Client: Which surface does my nanobody cover on its target, 7,8-dihydroneopterin aldolase from the Terrabacteria group?

Target sequence: MDCIHLTGIRGYGYTGFLPEEQALGQWFEVDVKLWLDLSKPAKTDNIEDTIDYRQIISLVQKLLKTSKFALVERLAGAIADGILEDSDGISQVQVILSKTAAPIPDFSGKISIELTRSKLQ

Starting nanobody: QVQLQESGGGSVQAGGSLRLSCVASGSLSSILNVDWYRQAPGKQRELVAGIFSRGFKIYGDFVKGRFTISRDNAKNTVYLQMDSLKPEDTAVYYCAALQELRTGEFAQYWGHGTQVTVSS

Predicted complex (target, then binder):
């Protein structure tokens, strides 16, 4: 199965359990992997034969900016569901959603949620 | 070129309901999403609801289940059903559409707005 990788999609948002996250917000970074058939656009060199990943980037950015969930798992799920519901031809999506500067004392690492969703059977 | 015309605003008592309509006309191919925004005097414009091309929906956190966005493709119309209205919902409501152009660039279009006033 062919795949498109969209990496480094950033958005400033307010999803989070901690009061600081809800009030001040933080940058999120999203990587997505999209499974679909690329055999036709690989032959035709025609943009109408492939998925418009700019539309997907726009959808991800809007969800990052406008969603206010308590859990990043819920935000990652909403992103995956939105991509699958709003796109033809994508059979599976993987979402990696990261907090790059979480306000946790004495912690300077990254927190990432990775989940995978498939089109309904 | 997309033109957006809002309607359905007006005055209503708290607890009441209104349905806003946004009719789109012009070159409507490749509309990625249609949103409702609102702006109260002295406040920043904020997202109320959005609907994407295949029906995925998003809502502002203050909506809390009171509003519903929907679409009638045959009429090129997006609706915002607003129930359990509060005085805090008083604002000008704007329809906005995002279109992908043939060049691959995005264009955003705005309606002129419709006033919603909720009295106690």
């Amino acid at each position: 199965m062919d795949c498109i990788h969209l990496t480094g999609i950033r958005g400033y948002g307010y999803t989070g359990f901690l009061p600081e996250e809800q009030a001040l917000g933080q940058w999120f970074e999203v990587d997505v992997k999209l499974w679909l058939d690329l055999s036709k656009p690989a032959k035709t060199d025609n943009i109408e034969d492939t998925i418009d990943y700019r539309q997907i980037i726009s959808l991800v950015q809007k969800l990052l900016k406008t969603s206010k969930f308590a859990l990043v798992e819920r935000l990652a799920g909403a992103i995956a569901d939105g991509i699958l519901e709003d796109s033809d031809g994508i059979s599976q999506v993987q979402v990696i959603l990261s907090k790059t500067a979480a306000p946790i004392p004495d912690f300077s690492g990254k927190i990432s949620i990775e989940l995978t969703r498939s089109k309904l059977q | 070129q997309v033109q957006l015309q809002e309607s359905g605003g007006g005055s209503v008592q708290a607890g009441g309901s209104l349905r806003l309509s946004c009719v789109a006309s012009g070159s409507l191919s490749s509309i990625l999403n249609v949103d409702w925004y609102r702006q109260a005097p002295g406040k920043q414009r904020e997202l109320v609801a959005g609907i994407f091309s295949r029906g995925f929906k998003i809502y502002g956190d203050f909506v809390k289940g009171r509003f519903t966005i929907s679409r009638d493709n045959a009429k090129n119309t997006v609706y915002l059903q607003m129930d359990s209205l509060k005085p805090e919902d008083t604002a000008v409501y704007y329809c906005a559409a995002l279109q992908e152009l043939r060049t691959g660039e995005f264009a955003q279009y705005w309606g002129h707005g419709t006033q919603v006033t909720v009295s106690s």

Consultant: It covers a mostly helical patch. One stretch of the target presents Arg54, Gln55, Ser58, Leu59 and Lys62, with Asp52 on a loop nearby, and another presents Gly82, Glu85 and Asp86. Numbering is sequential along each chain, without an antibody scheme. Every structure and binding outcome here is computed rather than measured.

Client: I can only fund variants that improve binding. Does the nanobody's Asp35 to Gly with Phe56 to Tyr qualify?

Consultant: It doesn't; predicted binding goes down. Originally, Asp35 in CDR1 forms a salt bridge with the target's Lys62, and Phe56 in CDR2 rests against its Leu63, Gly82 and Glu85. The variant cannot be placed reliably. Losing the charge or adding the hydroxyl could be responsible.

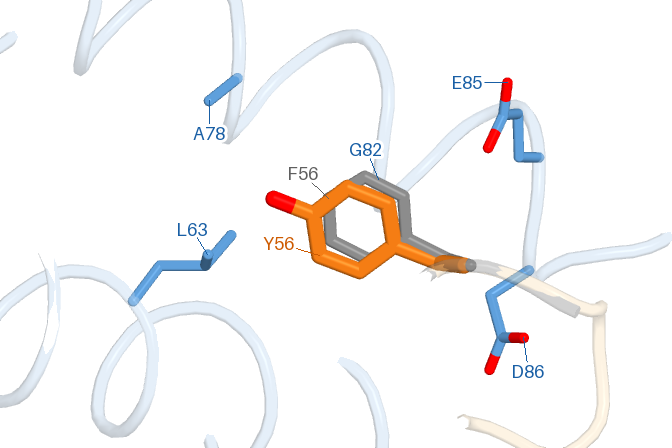
Phe56 to Tyr overlaid on the earlier pose, with the old side chain gray, the new one orange, and target residues including Leu63, Gly82 and Glu85 blue. Here and below, any dashes link polar atoms that lie close in one sampled model; only those that persist from model to model count as bonds in the text.

Client: Does binding get worse or better with Phe52 to Met plus Gly104 to Ser?

Consultant: Most likely neither, by prediction. Phe52 in CDR2 lies against the target's Leu59 and Lys62, while the Gly104 backbone in CDR3 hydrogen-bonds to its Arg54. The variant's placement is too uncertain to say whether those contacts survive, so we keep the starting design.

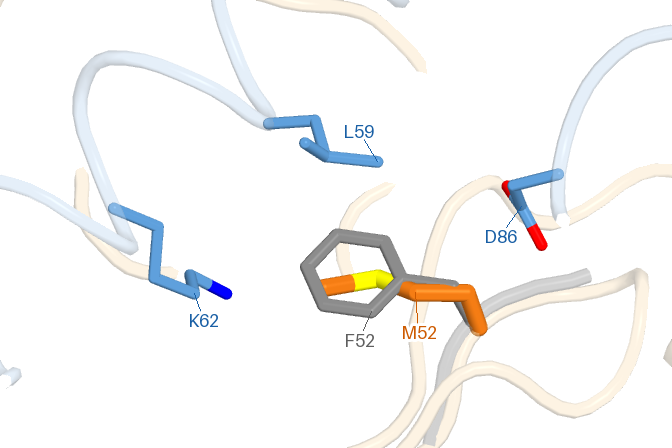
Phe52 to Met overlaid on the earlier pose, near the target's Leu59, Lys62 and Asp86.

Client: Tell me if Ile31 to Leu compromises binding.

Consultant: It doesn't; it strengthens predicted binding, and we keep it. This CDR1 position goes from no consistent contact to grazing the target's Gln55, so the benefit is probably indirect. The nanobody's Leu32 gains packing against the target's Arg54 and Ser58, and Leu101 also meets that arginine, while Glu100 and Phe106 let go of it.

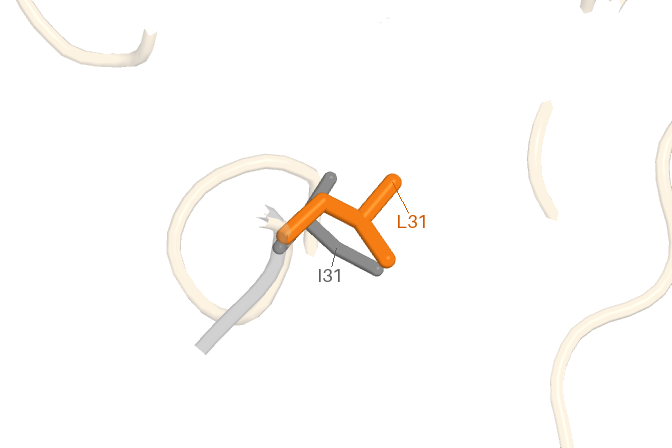
Ile31 to Leu, with the old binder overlaid on the new pose and no target residue close enough to draw.

Client: Does Leu32 to Ile, next door, earn a place in my budget?

Consultant: No, predicted binding falls sharply. Leu32 nestles against the target's Arg54, Gln55 and Ser58, whereas the isoleucine variant has no dependable pose. Isoleucine is equally greasy but branches nearer the backbone, so shape probably matters here.

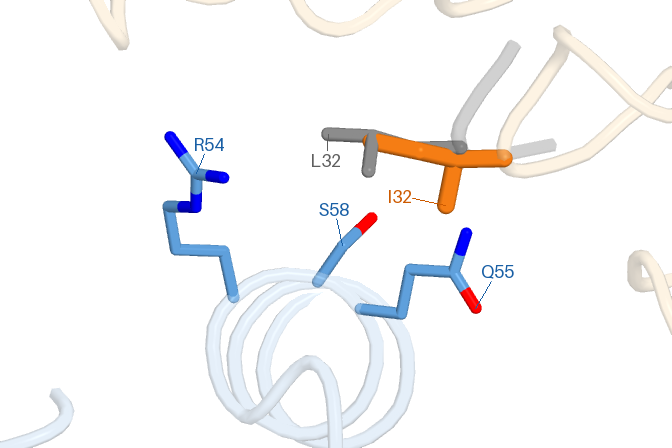
Leu32 to Ile beside the target's Arg54, Gln55 and Ser58.

Client: Is Ser53 to Arg with Glu100 to Asp worse or better?

Consultant: Better, the prediction says, and both carry forward. In CDR2, Ser53 hydrogen-bonds to the target's Gln55; arginine instead reaches its Asp52 for a salt bridge, despite approaching its positive Arg54. Leu32 also gains a backbone hydrogen bond to Gln55. Position 100 in CDR3 holds no lasting contact either way, but this round alone cannot divide the credit.

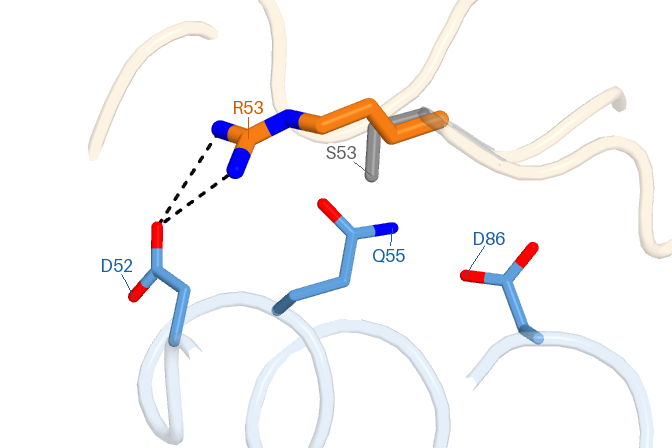
Ser53 to Arg near the target's Asp52, Gln55 and Asp86.

Client: On this new background, does Leu32 to Ile compromise binding?

Consultant: Yes, modelled binding is compromised. Isoleucine still touches the target's Gln55 but loses the backbone hydrogen bond to it, along with the packing on Arg54 and Ser58. A hydrogen bond gained between the nanobody's Asn33 and the target's Lys62 apparently cannot compensate.

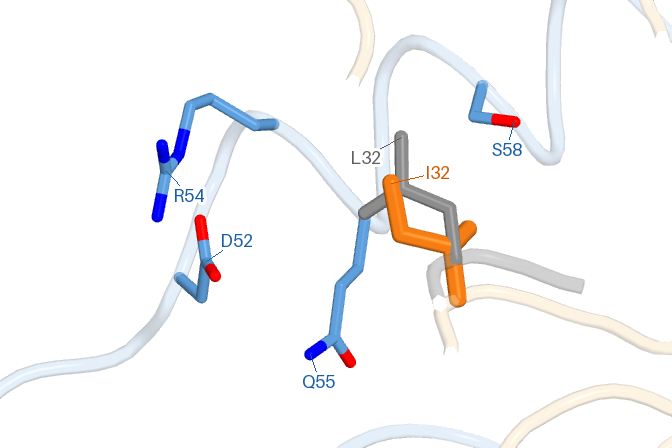
Leu32 to Ile among the target's Asp52, Arg54, Gln55 and Ser58.

Client: Is Phe56 to Val worth funding?

Consultant: It isn't; predicted binding goes down. The ring spans the target's Leu59, Leu63, Gly82, Glu85 and Asp86, while valine reaches only the last two. The nanobody's backbone at 54, 55 and 56 also loses its hydrogen bonds to Asp86. A large hydrophobic group seems to anchor this loop.

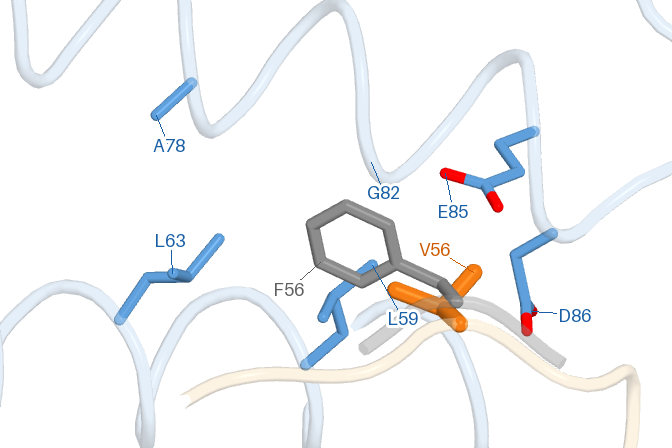
Phe56 to Val near the target's Leu59, Leu63, Gly82, Glu85 and Asp86.

Client: Does reverting Arg53 to Ser make binding worse or better?

Consultant: Worse, most likely, as modelled. Serine recovers its hydrogen bond to the target's Gln55 but gives up the salt bridge to Asp52. Since the nanobody's Asp100 stays in place, this isolates the arginine as a contributor, probably through that charge pairing.

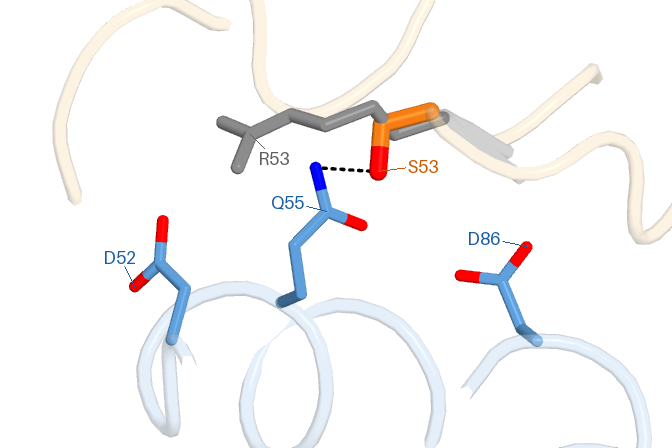
Arg53 to Ser near the target's Asp52, Gln55 and Asp86.

Client: Tell me if Leu32 to Asp compromises binding.

Consultant: Yes, severely, according to the prediction. Aspartate hydrogen-bonds to the target's Gln55 but loses all of leucine's packing, and the nanobody's Arg53 parts from the target's Asp52. Even with the target's Arg54 nearby, a short acid seems a poor replacement for a fitted hydrophobic side chain.

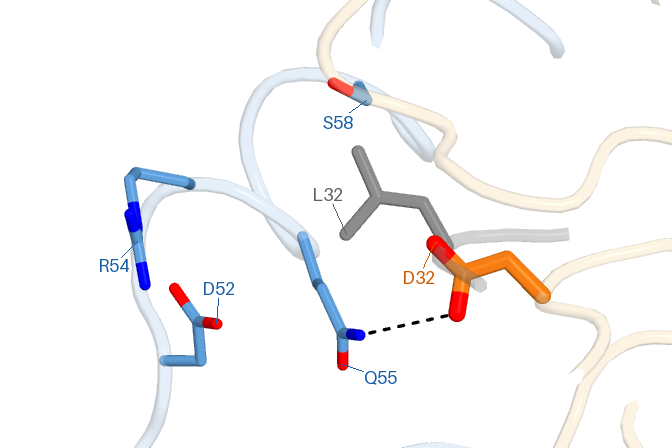
Leu32 to Asp among the target's Asp52, Arg54, Gln55 and Ser58.

Client: Does Gly55 to Ala qualify for funding?

Consultant: It doesn't; predicted binding is flat. Either residue makes this CDR2 backbone hydrogen bond to the target's Asp86, so the methyl appears tolerated without adding anything. Glycine stays.

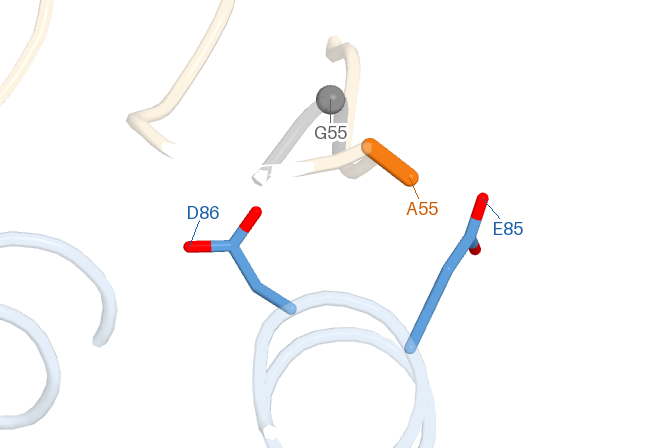
Gly55 to Ala beside the target's Glu85 and Asp86.

Client: Is the nanobody's Arg54 to Gly worse or better?

Consultant: Better, in the prediction, so it joins the best design so far. Glycine gives up the CDR2 arginine's packing against the target's Asp86, Ser87 and Asp88, yet keeps the backbone hydrogen bond to Asp86. Fewer contacts don't explain a gain, though glycine may let the loop turn with less strain.

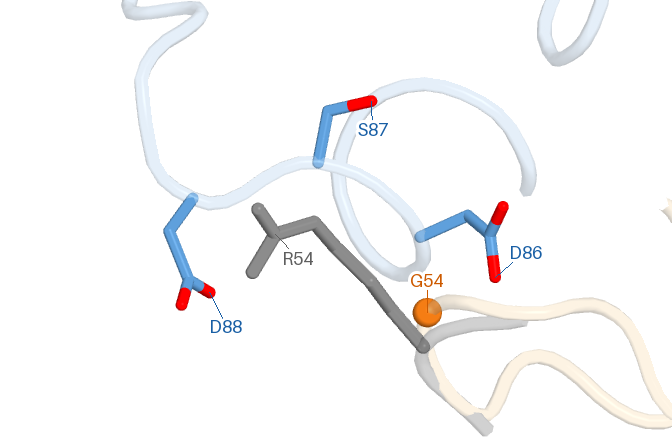
The nanobody's Arg54 to Gly beside the target's Asp86, Ser87 and Asp88.

Client: Does Arg102 to Pro compromise binding?

Consultant: No, it strengthens computed binding and carries forward. Neither residue has a stable target contact. However, the nanobody's Asp100 now packs against the target's Arg54 and forms a salt bridge with it, at the price of nearing the target's negative Asp52. Leu32 and Leu101 stop packing on that arginine. Proline restricts the backbone and may hold CDR3 in a useful shape.

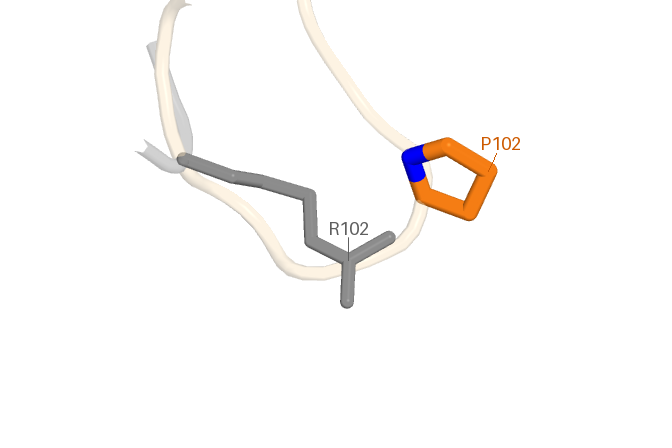
Arg102 to Pro, with the old binder overlaid on the new pose and no target residue close enough to draw.

Client: Should my budget stretch to Gly54 to His?

Consultant: No, predicted binding drops steeply. Histidine keeps the backbone hydrogen bond to the target's Asp86 and adds packing against it. As with arginine, the extra contact brings no benefit, which suggests that a side chain crowds or strains this turn.

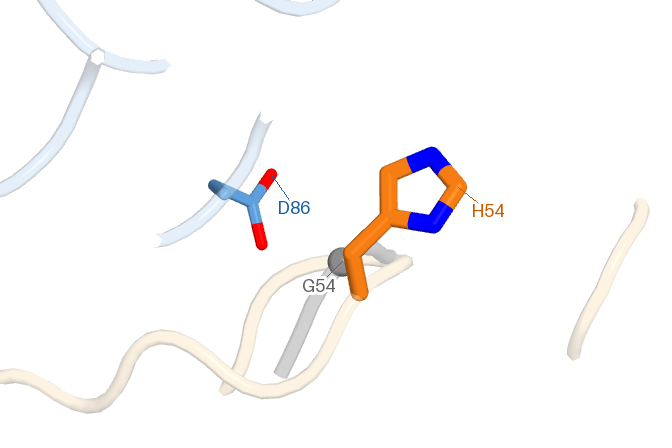
Gly54 to His beside the target's Asp86.

Client: Does binding get worse or better with Leu32 to Trp?

Consultant: Worse, most likely, going by the model. Leucine now packs only on the target's Gln55, and tryptophan reaches Arg54 and Ser58 too. But the backbone hydrogen bond to Gln55 disappears, as does the salt bridge from the nanobody's Arg53 to Asp52. The bulky ring may displace its neighbors.

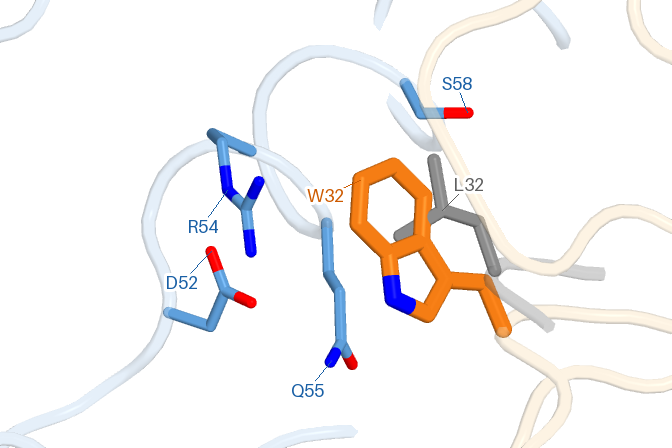
Leu32 to Trp among the target's Asp52, Arg54, Gln55 and Ser58.

Client: Tell me if Asn33 to Gly compromises binding.

Consultant: Yes, the predicted loss is large. Both residues merely brush the target's Lys62, yet the nanobody shifts. Its Leu32 stops packing on Gln55, framework Leu47 leaves Thr66, and Arg53 loses Asp52, although some packing appears elsewhere. Asparagine may support the shape of CDR1, which glycine would loosen.

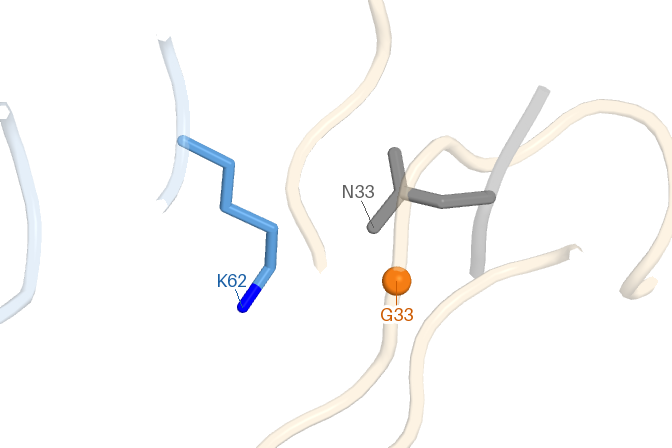
Asn33 to Gly beside the target's Lys62.

Client: Does Gly54 to Ala with Phe56 to Tyr merit funding?

Consultant: It doesn't; predicted binding goes far down. Both backbone hydrogen bonds to the target's Asp86 persist. Alanine adds packing on Asp86, while tyrosine loses the contact with Leu59. A crowded turn or an unwelcome hydroxyl is plausible, but neither substitution is tested alone.

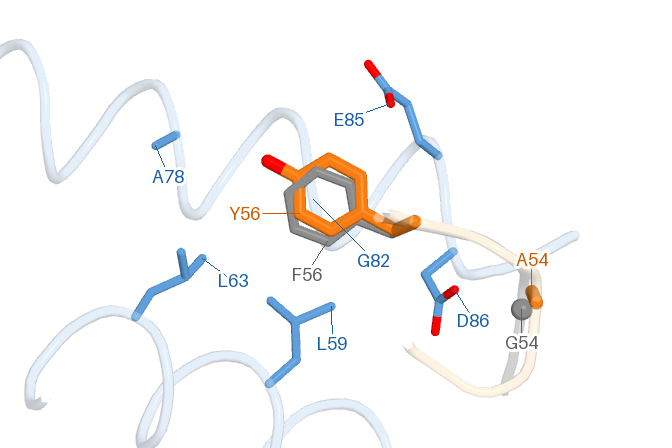
Gly54 to Ala and Phe56 to Tyr near the target's Leu59, Gly82, Glu85 and Asp86.

Client: Is Leu101 to Ala worse or better?

Consultant: Worse, by prediction. Leu101 in CDR3 makes a backbone hydrogen bond to the target's Arg54, while alanine makes no persistent contact. The nanobody's Asp100 also loses its salt bridge to that arginine, so the leucine side chain probably helps position the loop.

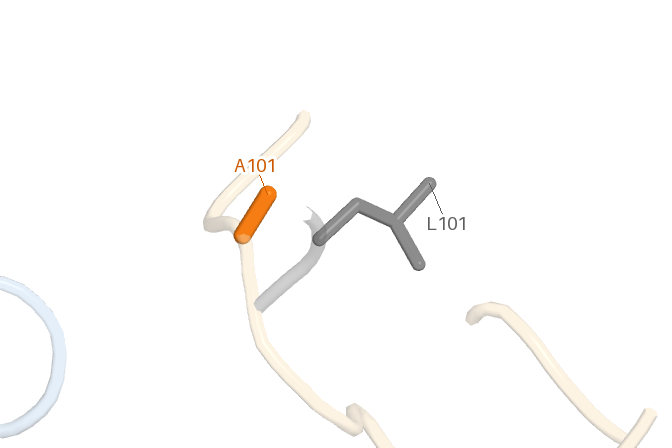
Leu101 to Ala, with the old binder overlaid on the new pose and no target residue close enough to draw.

Client: Which design comes out on top?

Consultant: The one carrying Ile31 to Leu, Ser53 to Arg, Arg54 to Gly, Glu100 to Asp and Arg102 to Pro. It is predicted to bind far better than the start, with a confidently modelled interface.

Final nanobody: QVQLQESGGGSVQAGGSLRLSCVASGSLSSLLNVDWYRQAPGKQRELVAGIFRGGFKIYGDFVKGRFTISRDNAKNTVYLQMDSLKPEDTAVYYCAALQDLPTGEFAQYWGHGTQVTVSS

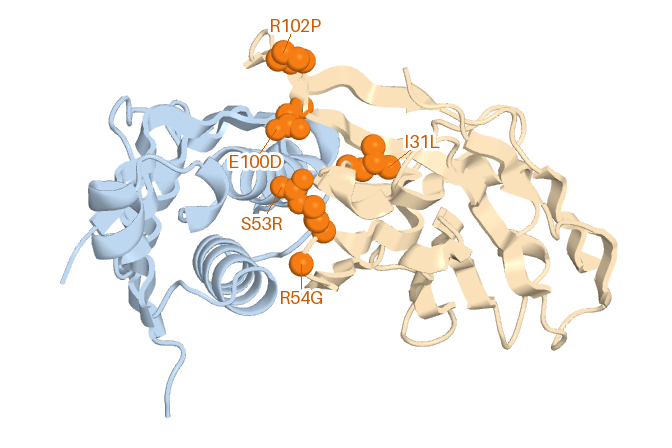
The final complex, with the target pale blue, the binder pale orange and the side chains that differ from the start as orange spheres.

Client: What does this target want from a binder?

Consultant: The predictions favor leucine at nanobody position 32 against the target's Gln55, and phenylalanine at 56 across its Leu59, Gly82, Glu85 and Asp86. They favor paired charges, with the nanobody's Arg53 meeting Asp52 and its Asp100 meeting the target's Arg54. The CDR2 backbone from 54 to 56 grips Asp86, with glycine preferred at 54. The nanobody's Asp35, Phe52 and Ile58 gather around the target's Lys62, though none is tested alone.

They also favor Leu31, Asn33, Leu101 and Pro102 in the nanobody, probably for shaping its loops. They argue against isoleucine, aspartate or tryptophan at 32, glycine at 33, bulk at 54, and shrinking the side chains at 53, 56 or 101.